The starting design was a 126-residue nanobody (VHH) with no well-defined seat on its target, a bacterial HTH cro/C1-type domain-containing protein.

Target sequence: MAEKAAALREQMTLEELRKSRDLSQEEVAAALAVGQPAVAKLEKRADMRLSNLRRYVEALGGRLEITAHFGEESVVVDVGEEAV

Starting nanobody: QVQLQESGGGLVQAGGSLRLSCAASGGDLPINAMAWFRQAPGKAREFAAGILLTGDFSDYEDSVKGRFTISRDNAKNTMYLQMNSLKPEDTAVYYCAAFELVPLGGGGGVKFKEYWGKGTQVTVSS

A model of the two together, with the target as the first chain:
């Protein structure tokens, strides 16, 4: 049950997440304090820094929480900005 | 209603420097982000520099990176743009903008709000 829900979340792209919140790339760019082309690039990257992901999620009005799974166990990881 | 007031624009020779200020007043705080946009004659308004008010992050359009520095003073609700090594291509009206996402009740929806100043002219002579 939980594994299938987690797998479904792994399929949501950043673009899909933004659209589910009814926000344009320009609105997200404004909230991230960047130009709109930077959001377009970010949404298509295969990798990114956690700080960029956190800023993106916060721009959408959310909060980033990272969970590590070890079989059936899960632990919320406090990554901070590596310098908290 | 948030009001934004730019100052510091003017005429400067190529290679010179200017410092723009944008004071925010009225309305509710906090604002999520502030930015400078610029509009050269006959061109669309474009992002120049931005800064997050909730963290240590700023970004710049490529053509100004290394020459412009955005900063803020949260106690005064003021954003600055230090513009060095100015070029004639930097000639534009510079607009201060502020942005926020306001949570809607009961769900998780948000409402995007934006605020703009009236602009300040920067002219760089060759």
């Amino acid at each position: 049950m939980a594994e299938k829900a987690a797998a479904l979340r792994e399929q949501m792209t950043l673009e899909e997440l933004r659209k589910s919140r009814d926000l344009s790339q320009e609105e997200v760019a404004a909230a991230l304090a960047v130009g709109q082309p930077a959001v377009a690039k970010l949404e298509k990257r295969a990798d990114m820094r956690l700080s960029n992901l956190r800023r993106y999620v916060e721009a959408l009005g959310g909060r980033l929480e990272i969970t590590a799974h070890f079989g059936e166990e899960s632990v919320v990881v406090d990554v901070g900005e590596e310098a908290v | 209603q948030v009001q934004l007031q730019e100052s510091g624009g003017g005429l400067v020779q190529a290679g010179g420097s200017l410092r723009l200020s944008c004071a925010a007043s009225g309305g509710d705080l906090p604002i999520n982000a502030m930015a400078w946009f610029r509009q050269a004659p006959g061109k669309a308004r474009e992002f120049a520099a931005g800064i997050l008010l909730t963290g240590d992050f700023s970004d710049y359009e490529d053509s100004v990176k290394g020459r412009f520095t955005i900063s803020r003073d949260n106690a005064k609700n003021t954003m600055y743009l230090q513009m060095n090594s100015l070029k004639p291509e930097d000639t534009a009206v510079y607009y201060c903008a502020a942005f926020e996402l306001v949570p809607l009740g009961g769900g998780g929806g948000v409402k995007f709000k934006e605020y703009w100043g009236k602009g300040t002219q920067v002219t760089v002579s060759s």

All structures and binding effects were computed from modelled interfaces, not measured. Residues are numbered sequentially along each chain, not by an antibody scheme. Each variant was built from and compared with the parent, the best design up to that point.

Bearing L52F/L101K, in CDR2 and CDR3, the binder was predicted to bind less strongly. The edits traded two leucines for an aromatic ring and a positive charge. Neither design could be placed reliably on the target, so no contacts explained the loss.

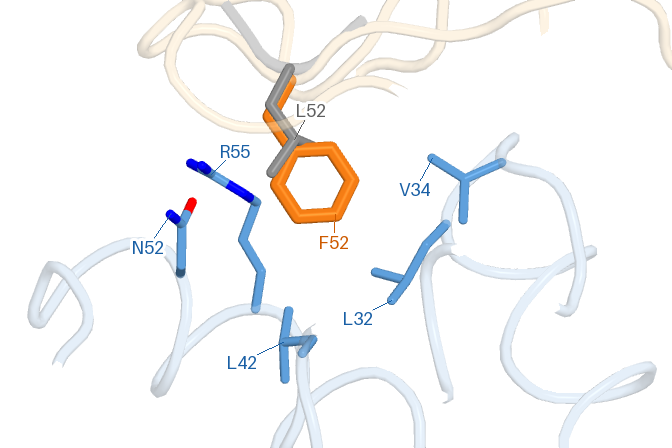
L52F near target L32, V34 and R55, with the old binder overlaid on the new pose (old side chain gray, new orange, target residues blue). Only one of the repeated predictions is pictured each time, with dashes for its possible hydrogen bonds; only those that persist from model to model count as bonds in the text.

The G50K/F57L variant was the weaker binder in the prediction. Within CDR2, it put a long, charged side chain where there had been none and removed an aromatic ring. The binding position remained uncertain, as did the cause of the drop.

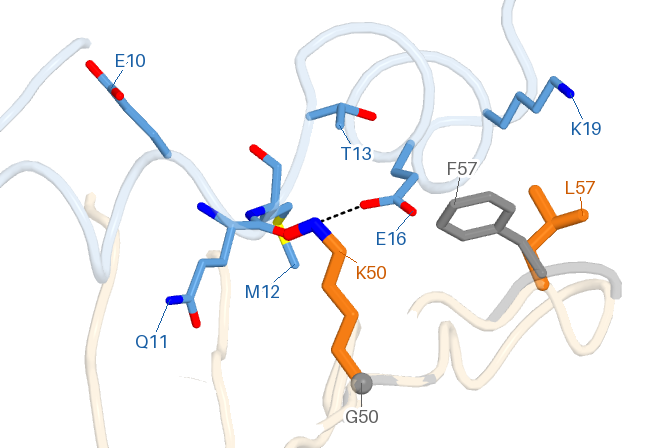
G50K/F57L near target E10, M12 and E16, with the old binder overlaid on the new pose.

When I51M was applied in CDR2, predicted binding stayed about flat. Exchanging a branched hydrophobic side chain for a more flexible one did not settle the pose, and the starting design remained the parent.

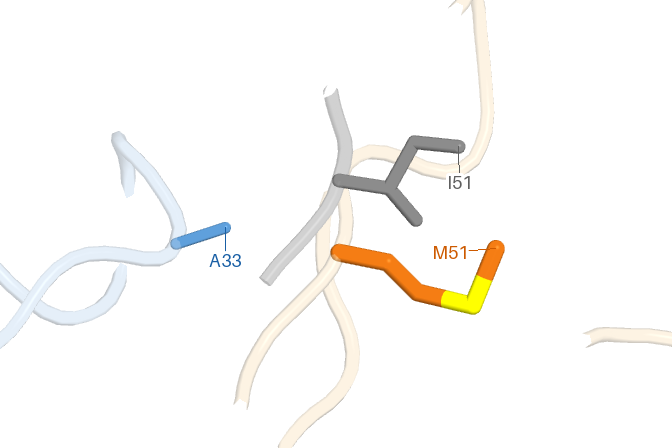
I51M shown with target A33.

Carrying G109R in CDR3, the modelled complex appeared more stable than the parent's. The binder now had a defined position, in which R109 formed a salt bridge with target D22 and a hydrogen bond to the backbone of target S20. Arginine combines reach, positive charge and hydrogen-bond donors, which probably suited this junction of a helix and an acidic loop residue. The variant became the parent.

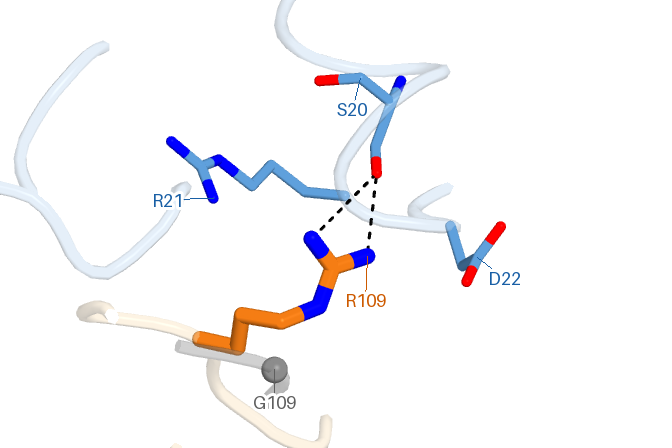
G109R with target S20, R21 and D22.

The predicted outcome of F99T, in CDR3, was a loss of binding. The ring of F99 had rested against target A30, and with threonine the binder no longer had a dependable placement. A small, partly polar side chain may have been a poor partner for the alanine methyl group.

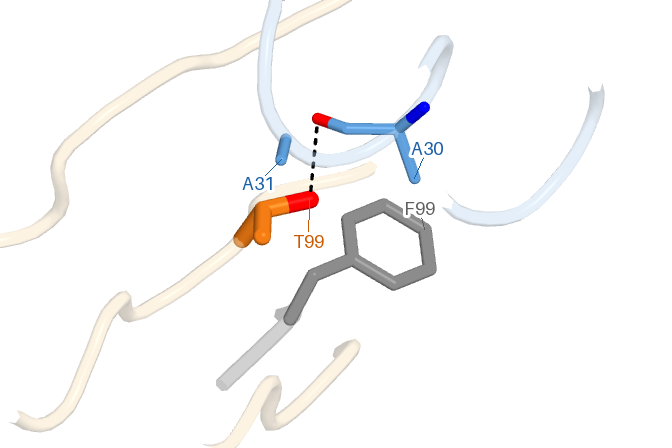
F99T beside target A30 and A31.

For L52Y/G107L, computed binding weakened. In the parent, L52 of CDR2 lay against target L32 and A33, while G107 of CDR3 only grazed target R21. The variant's pose was unresolved. Added bulk at either site, or lost glycine flexibility, could have been responsible.

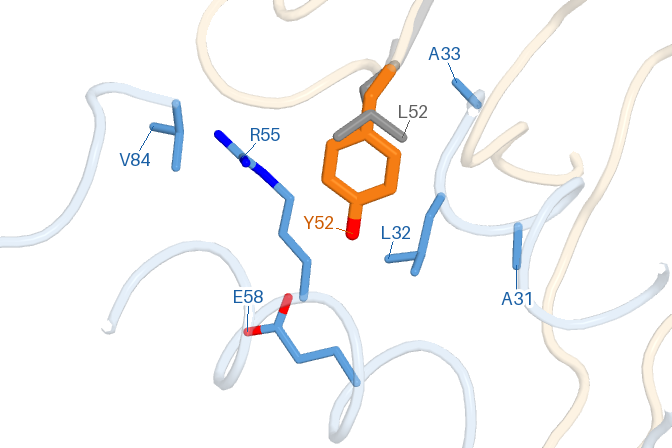
L52Y among target L32, A33 and R55.

With L101R/F112Y, both in CDR3, the binder was predicted to bind far more strongly. L101 had touched target A31 and A59, whereas R101 hydrogen-bonded to the backbone of target E58. The ring at binder position 112 moved from target E27 and A30 to A31, and the tyrosine added a hydrogen bond to the backbone of target A59. Binder N32 also gained one to the backbone of target A31. Exposed target backbone seemed to reward polar partners, though the gain could not be assigned to either edit alone. Both were carried forward.

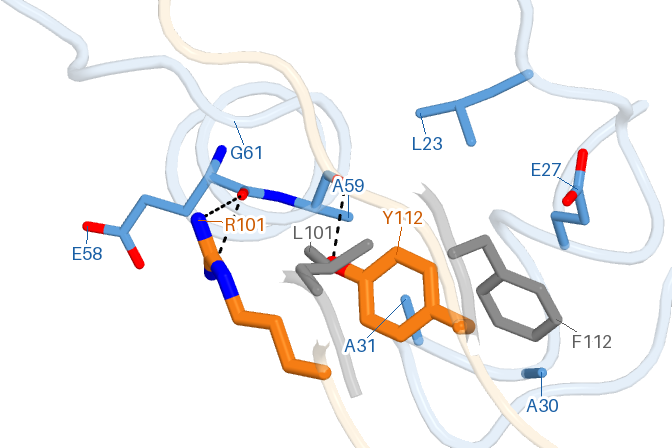
L101R/F112Y with target E27, A30, A31, E58 and A59.

Built from that parent, the CDR1 variant N32Y/A33S came out as the stronger predicted binder. Y32 packed against target A31 in place of the asparagine's hydrogen bond. Binder A33 had touched target A33, while S33 hydrogen-bonded to the backbone of target A30 and A31. Binder L52 lost its contact with target A33. Together the edits may have served this helix better, with a compact hydroxyl reaching the backbone and a ring covering the nonpolar surface. Both were kept.

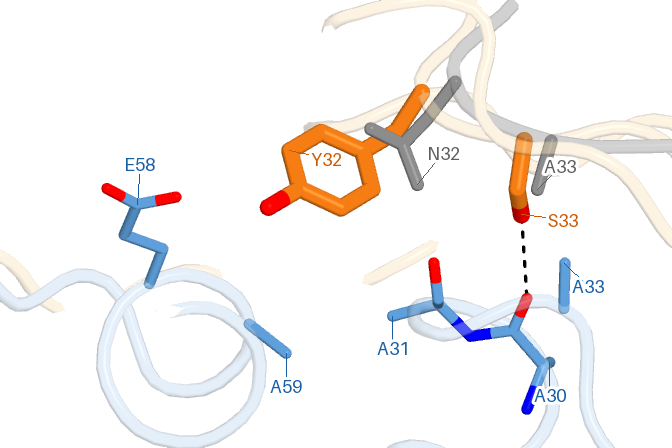
N32Y/A33S with target A30, A31 and A33.

When G50Y/F57D was applied in CDR2, predicted binding fell sharply. G50 had just brushed target A33, and F57 had lain against target V34 and R55. The variant found no clear pose. Tyrosine may have been too large for the glycine's space, and aspartate, despite a charge complementary to target R55, could hardly replace a ring's packing.

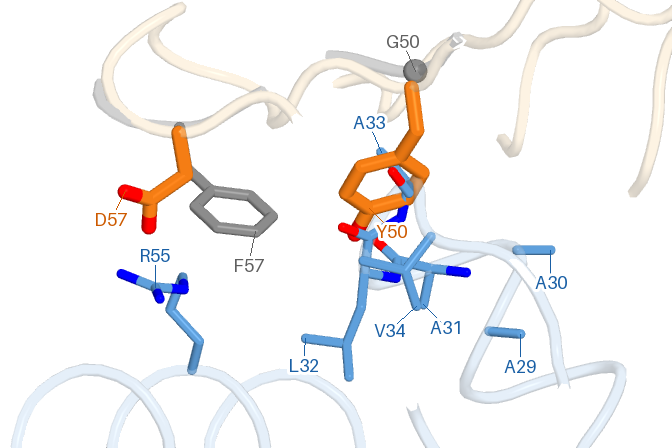
G50Y/F57D overlaid on the earlier pose, near target A33, V34 and R55.

Carrying Y32E/R109N, the modelled complex appeared less stable. E32 still touched target A31, as the tyrosine had. R109 had bonded to target S20 and D22 and lain along target R21 despite their like charges, while N109 only hydrogen-bonded to R21. Binder S33 lost its hydrogen bond to target A31, although binder S33, L52 and F57 gained packing against target A33. The missing salt bridge plausibly contributed to the decline.

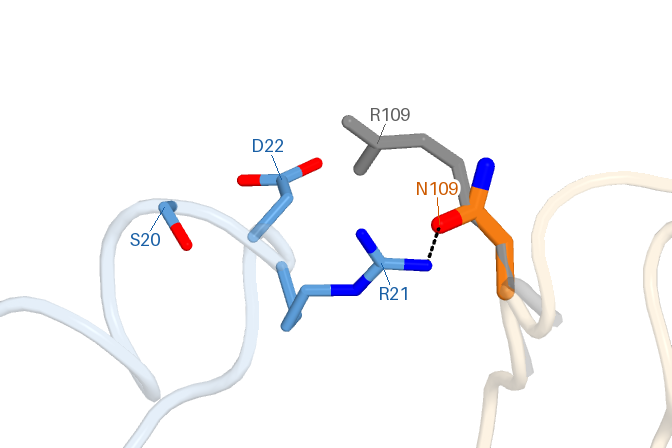
R109N with target S20, R21 and D22.

The computed outcome of R101L/R109G was a large loss of binding. Restoring these starting residues removed the side chains that had bonded to target E58, S20 and D22, and the binder could no longer be placed with confidence. This suggested that the arginines, taken together, anchored CDR3.

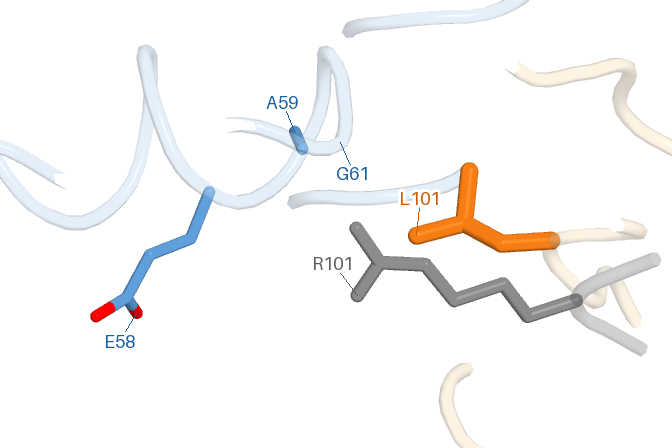
R101L near target E58, A59 and G61.

For Y32N/Y112P, predicted binding was greatly weakened. Both tyrosines had touched target A31, and Y112 had also packed against and hydrogen-bonded to target A59. No reliable pose remained. An earlier parent had docked with N32, so suspicion fell more on the proline, which lacks the aromatic ring and hydroxyl and constrains the backbone, but it was not tested alone.

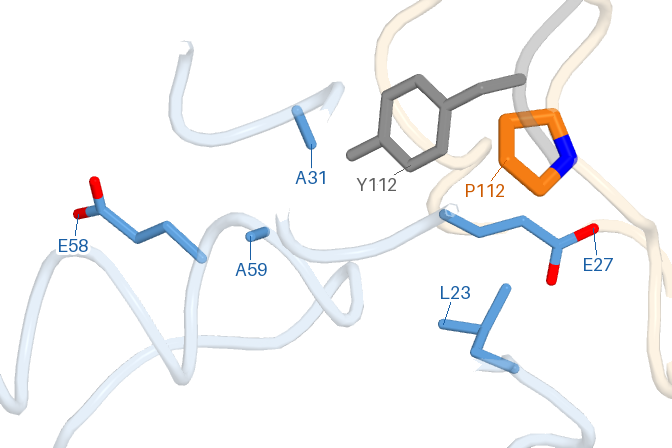
Y112P near target E27, A31 and A59.

Bearing V110S/Y112T in CDR3, the binder was expected to bind far less strongly. V110 had sat against target G61, and Y112 had spanned target A31 and A59. The variant's placement was uncertain. Both replacements offered hydroxyls but probably lacked the nonpolar surface and reach to cover this patch.

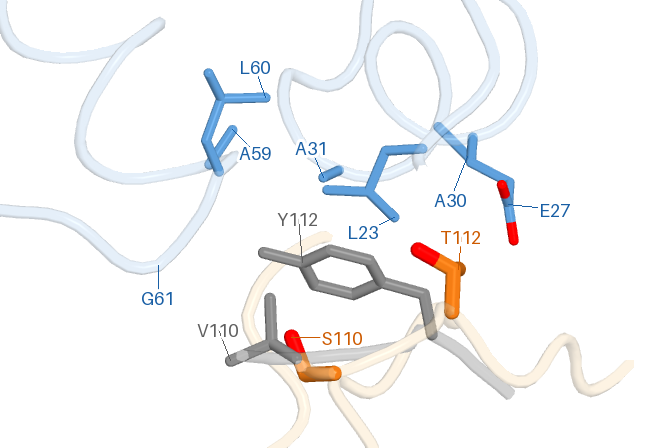
V110S/Y112T overlaid on the earlier pose, near target A31, A59 and G61.

The F99V variant was predicted to be neither clearly stronger nor weaker. Valine kept the phenylalanine's contact with target A30, while binder Y112 gained packing against target L23 and binder E114 against target A30. Valine resembles threonine in shape, so the contrast with F99T, although made in an earlier parent, suggested that nonpolar character mattered more here than size. The parent kept F99.

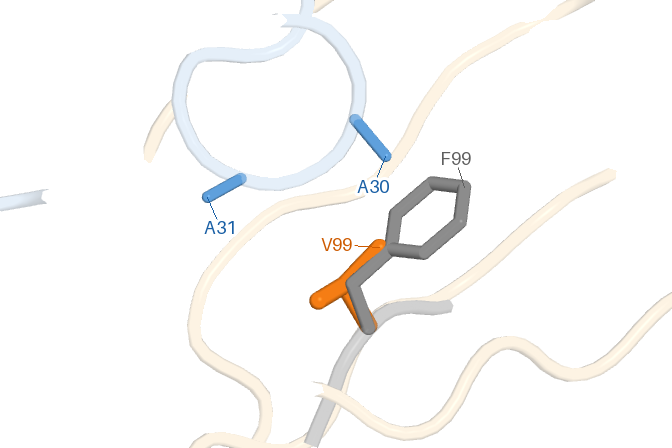
F99V beside target A30 and A31.

With G50A/R101G applied, computed binding went down steeply. Glycine removed the side chain that had reached the backbone of target E58, and alanine added a methyl group where G50 had skimmed target A33. The pose became undefined, perhaps through the lost hydrogen bond, crowding, or both.

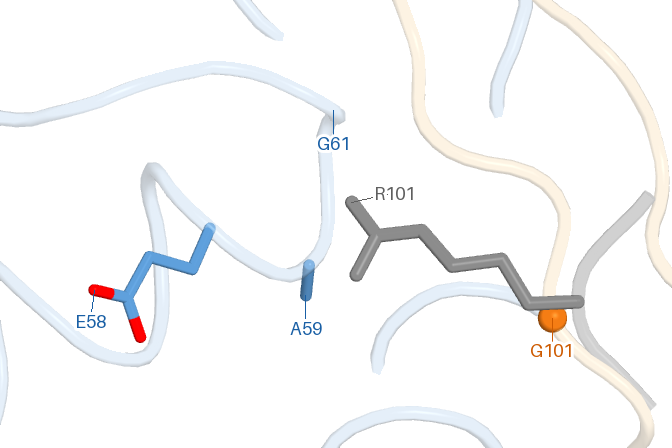
R101G overlaid on the earlier pose, near target E58, A59 and G61.

Carrying L52Y/V110L, the modelled complex appeared far less stable. L52 had packed against target L32, whereas Y52 met target R55. L110 kept the valine's contact with target G61 and also reached target L23 and L60. These contacts did not readily explain so large a drop, though the bigger side chains may have disturbed a close fit.

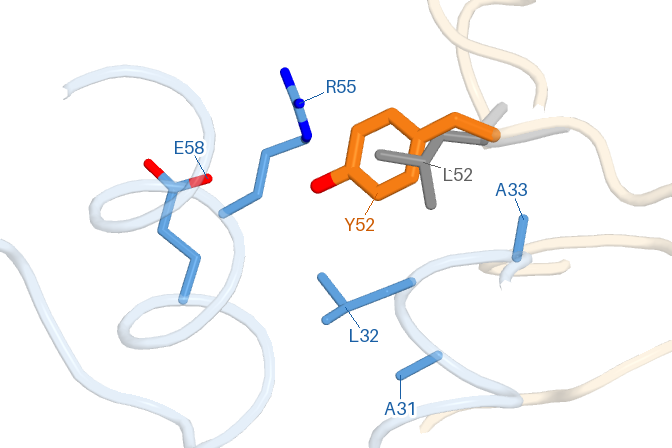
L52Y among target L32, R55 and E58.

The best design overall carried N32Y/A33S/L101R/G109R/F112Y. It was predicted to bind far better than the start, with moderate confidence in its modelled interface.

Final nanobody: QVQLQESGGGLVQAGGSLRLSCAASGGDLPIYSMAWFRQAPGKAREFAAGILLTGDFSDYEDSVKGRFTISRDNAKNTMYLQMNSLKPEDTAVYYCAAFERVPLGGGGRVKYKEYWGKGTQVTVSS

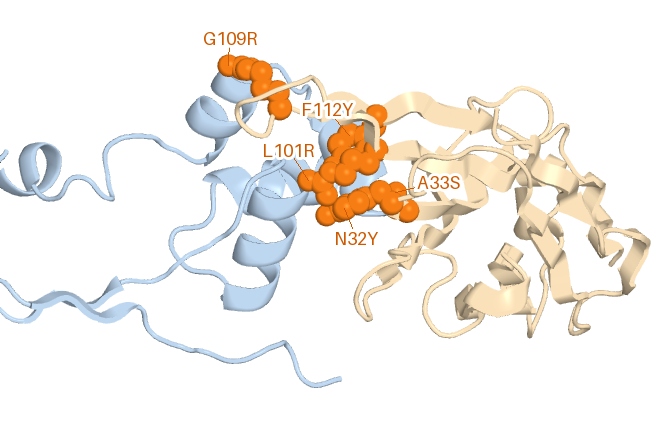
The final complex, with the target pale blue, the binder pale orange and side chains that differ from the start as orange spheres.

Against this target, the predictions favored a binder that hydrogen-bonded to exposed backbone while covering small nonpolar side chains. On the polar side, that meant arginine at 109 for target S20 and D22, arginine at 101 for target E58, and a small hydroxyl at 33 for target A30 and A31. The unedited binder K111 added a salt bridge with target E27. For packing, they favored tyrosines at 32 and 112 over target A31, the latter also bonding to target A59, and a nonpolar residue at 99 against target A30. Binder L52, F57, D59 and framework F47 covered target L32 through G35, while binder V110 met target G61.

The predictions disfavored threonine at 99 and variants that removed the arginines or the rings at 57 and 112, replaced the glycines at 50 and 107, put an aromatic residue at 52, or exchanged V110 for serine or leucine. Apart from F99T, those cautions came from paired edits and so were less certain for any single position.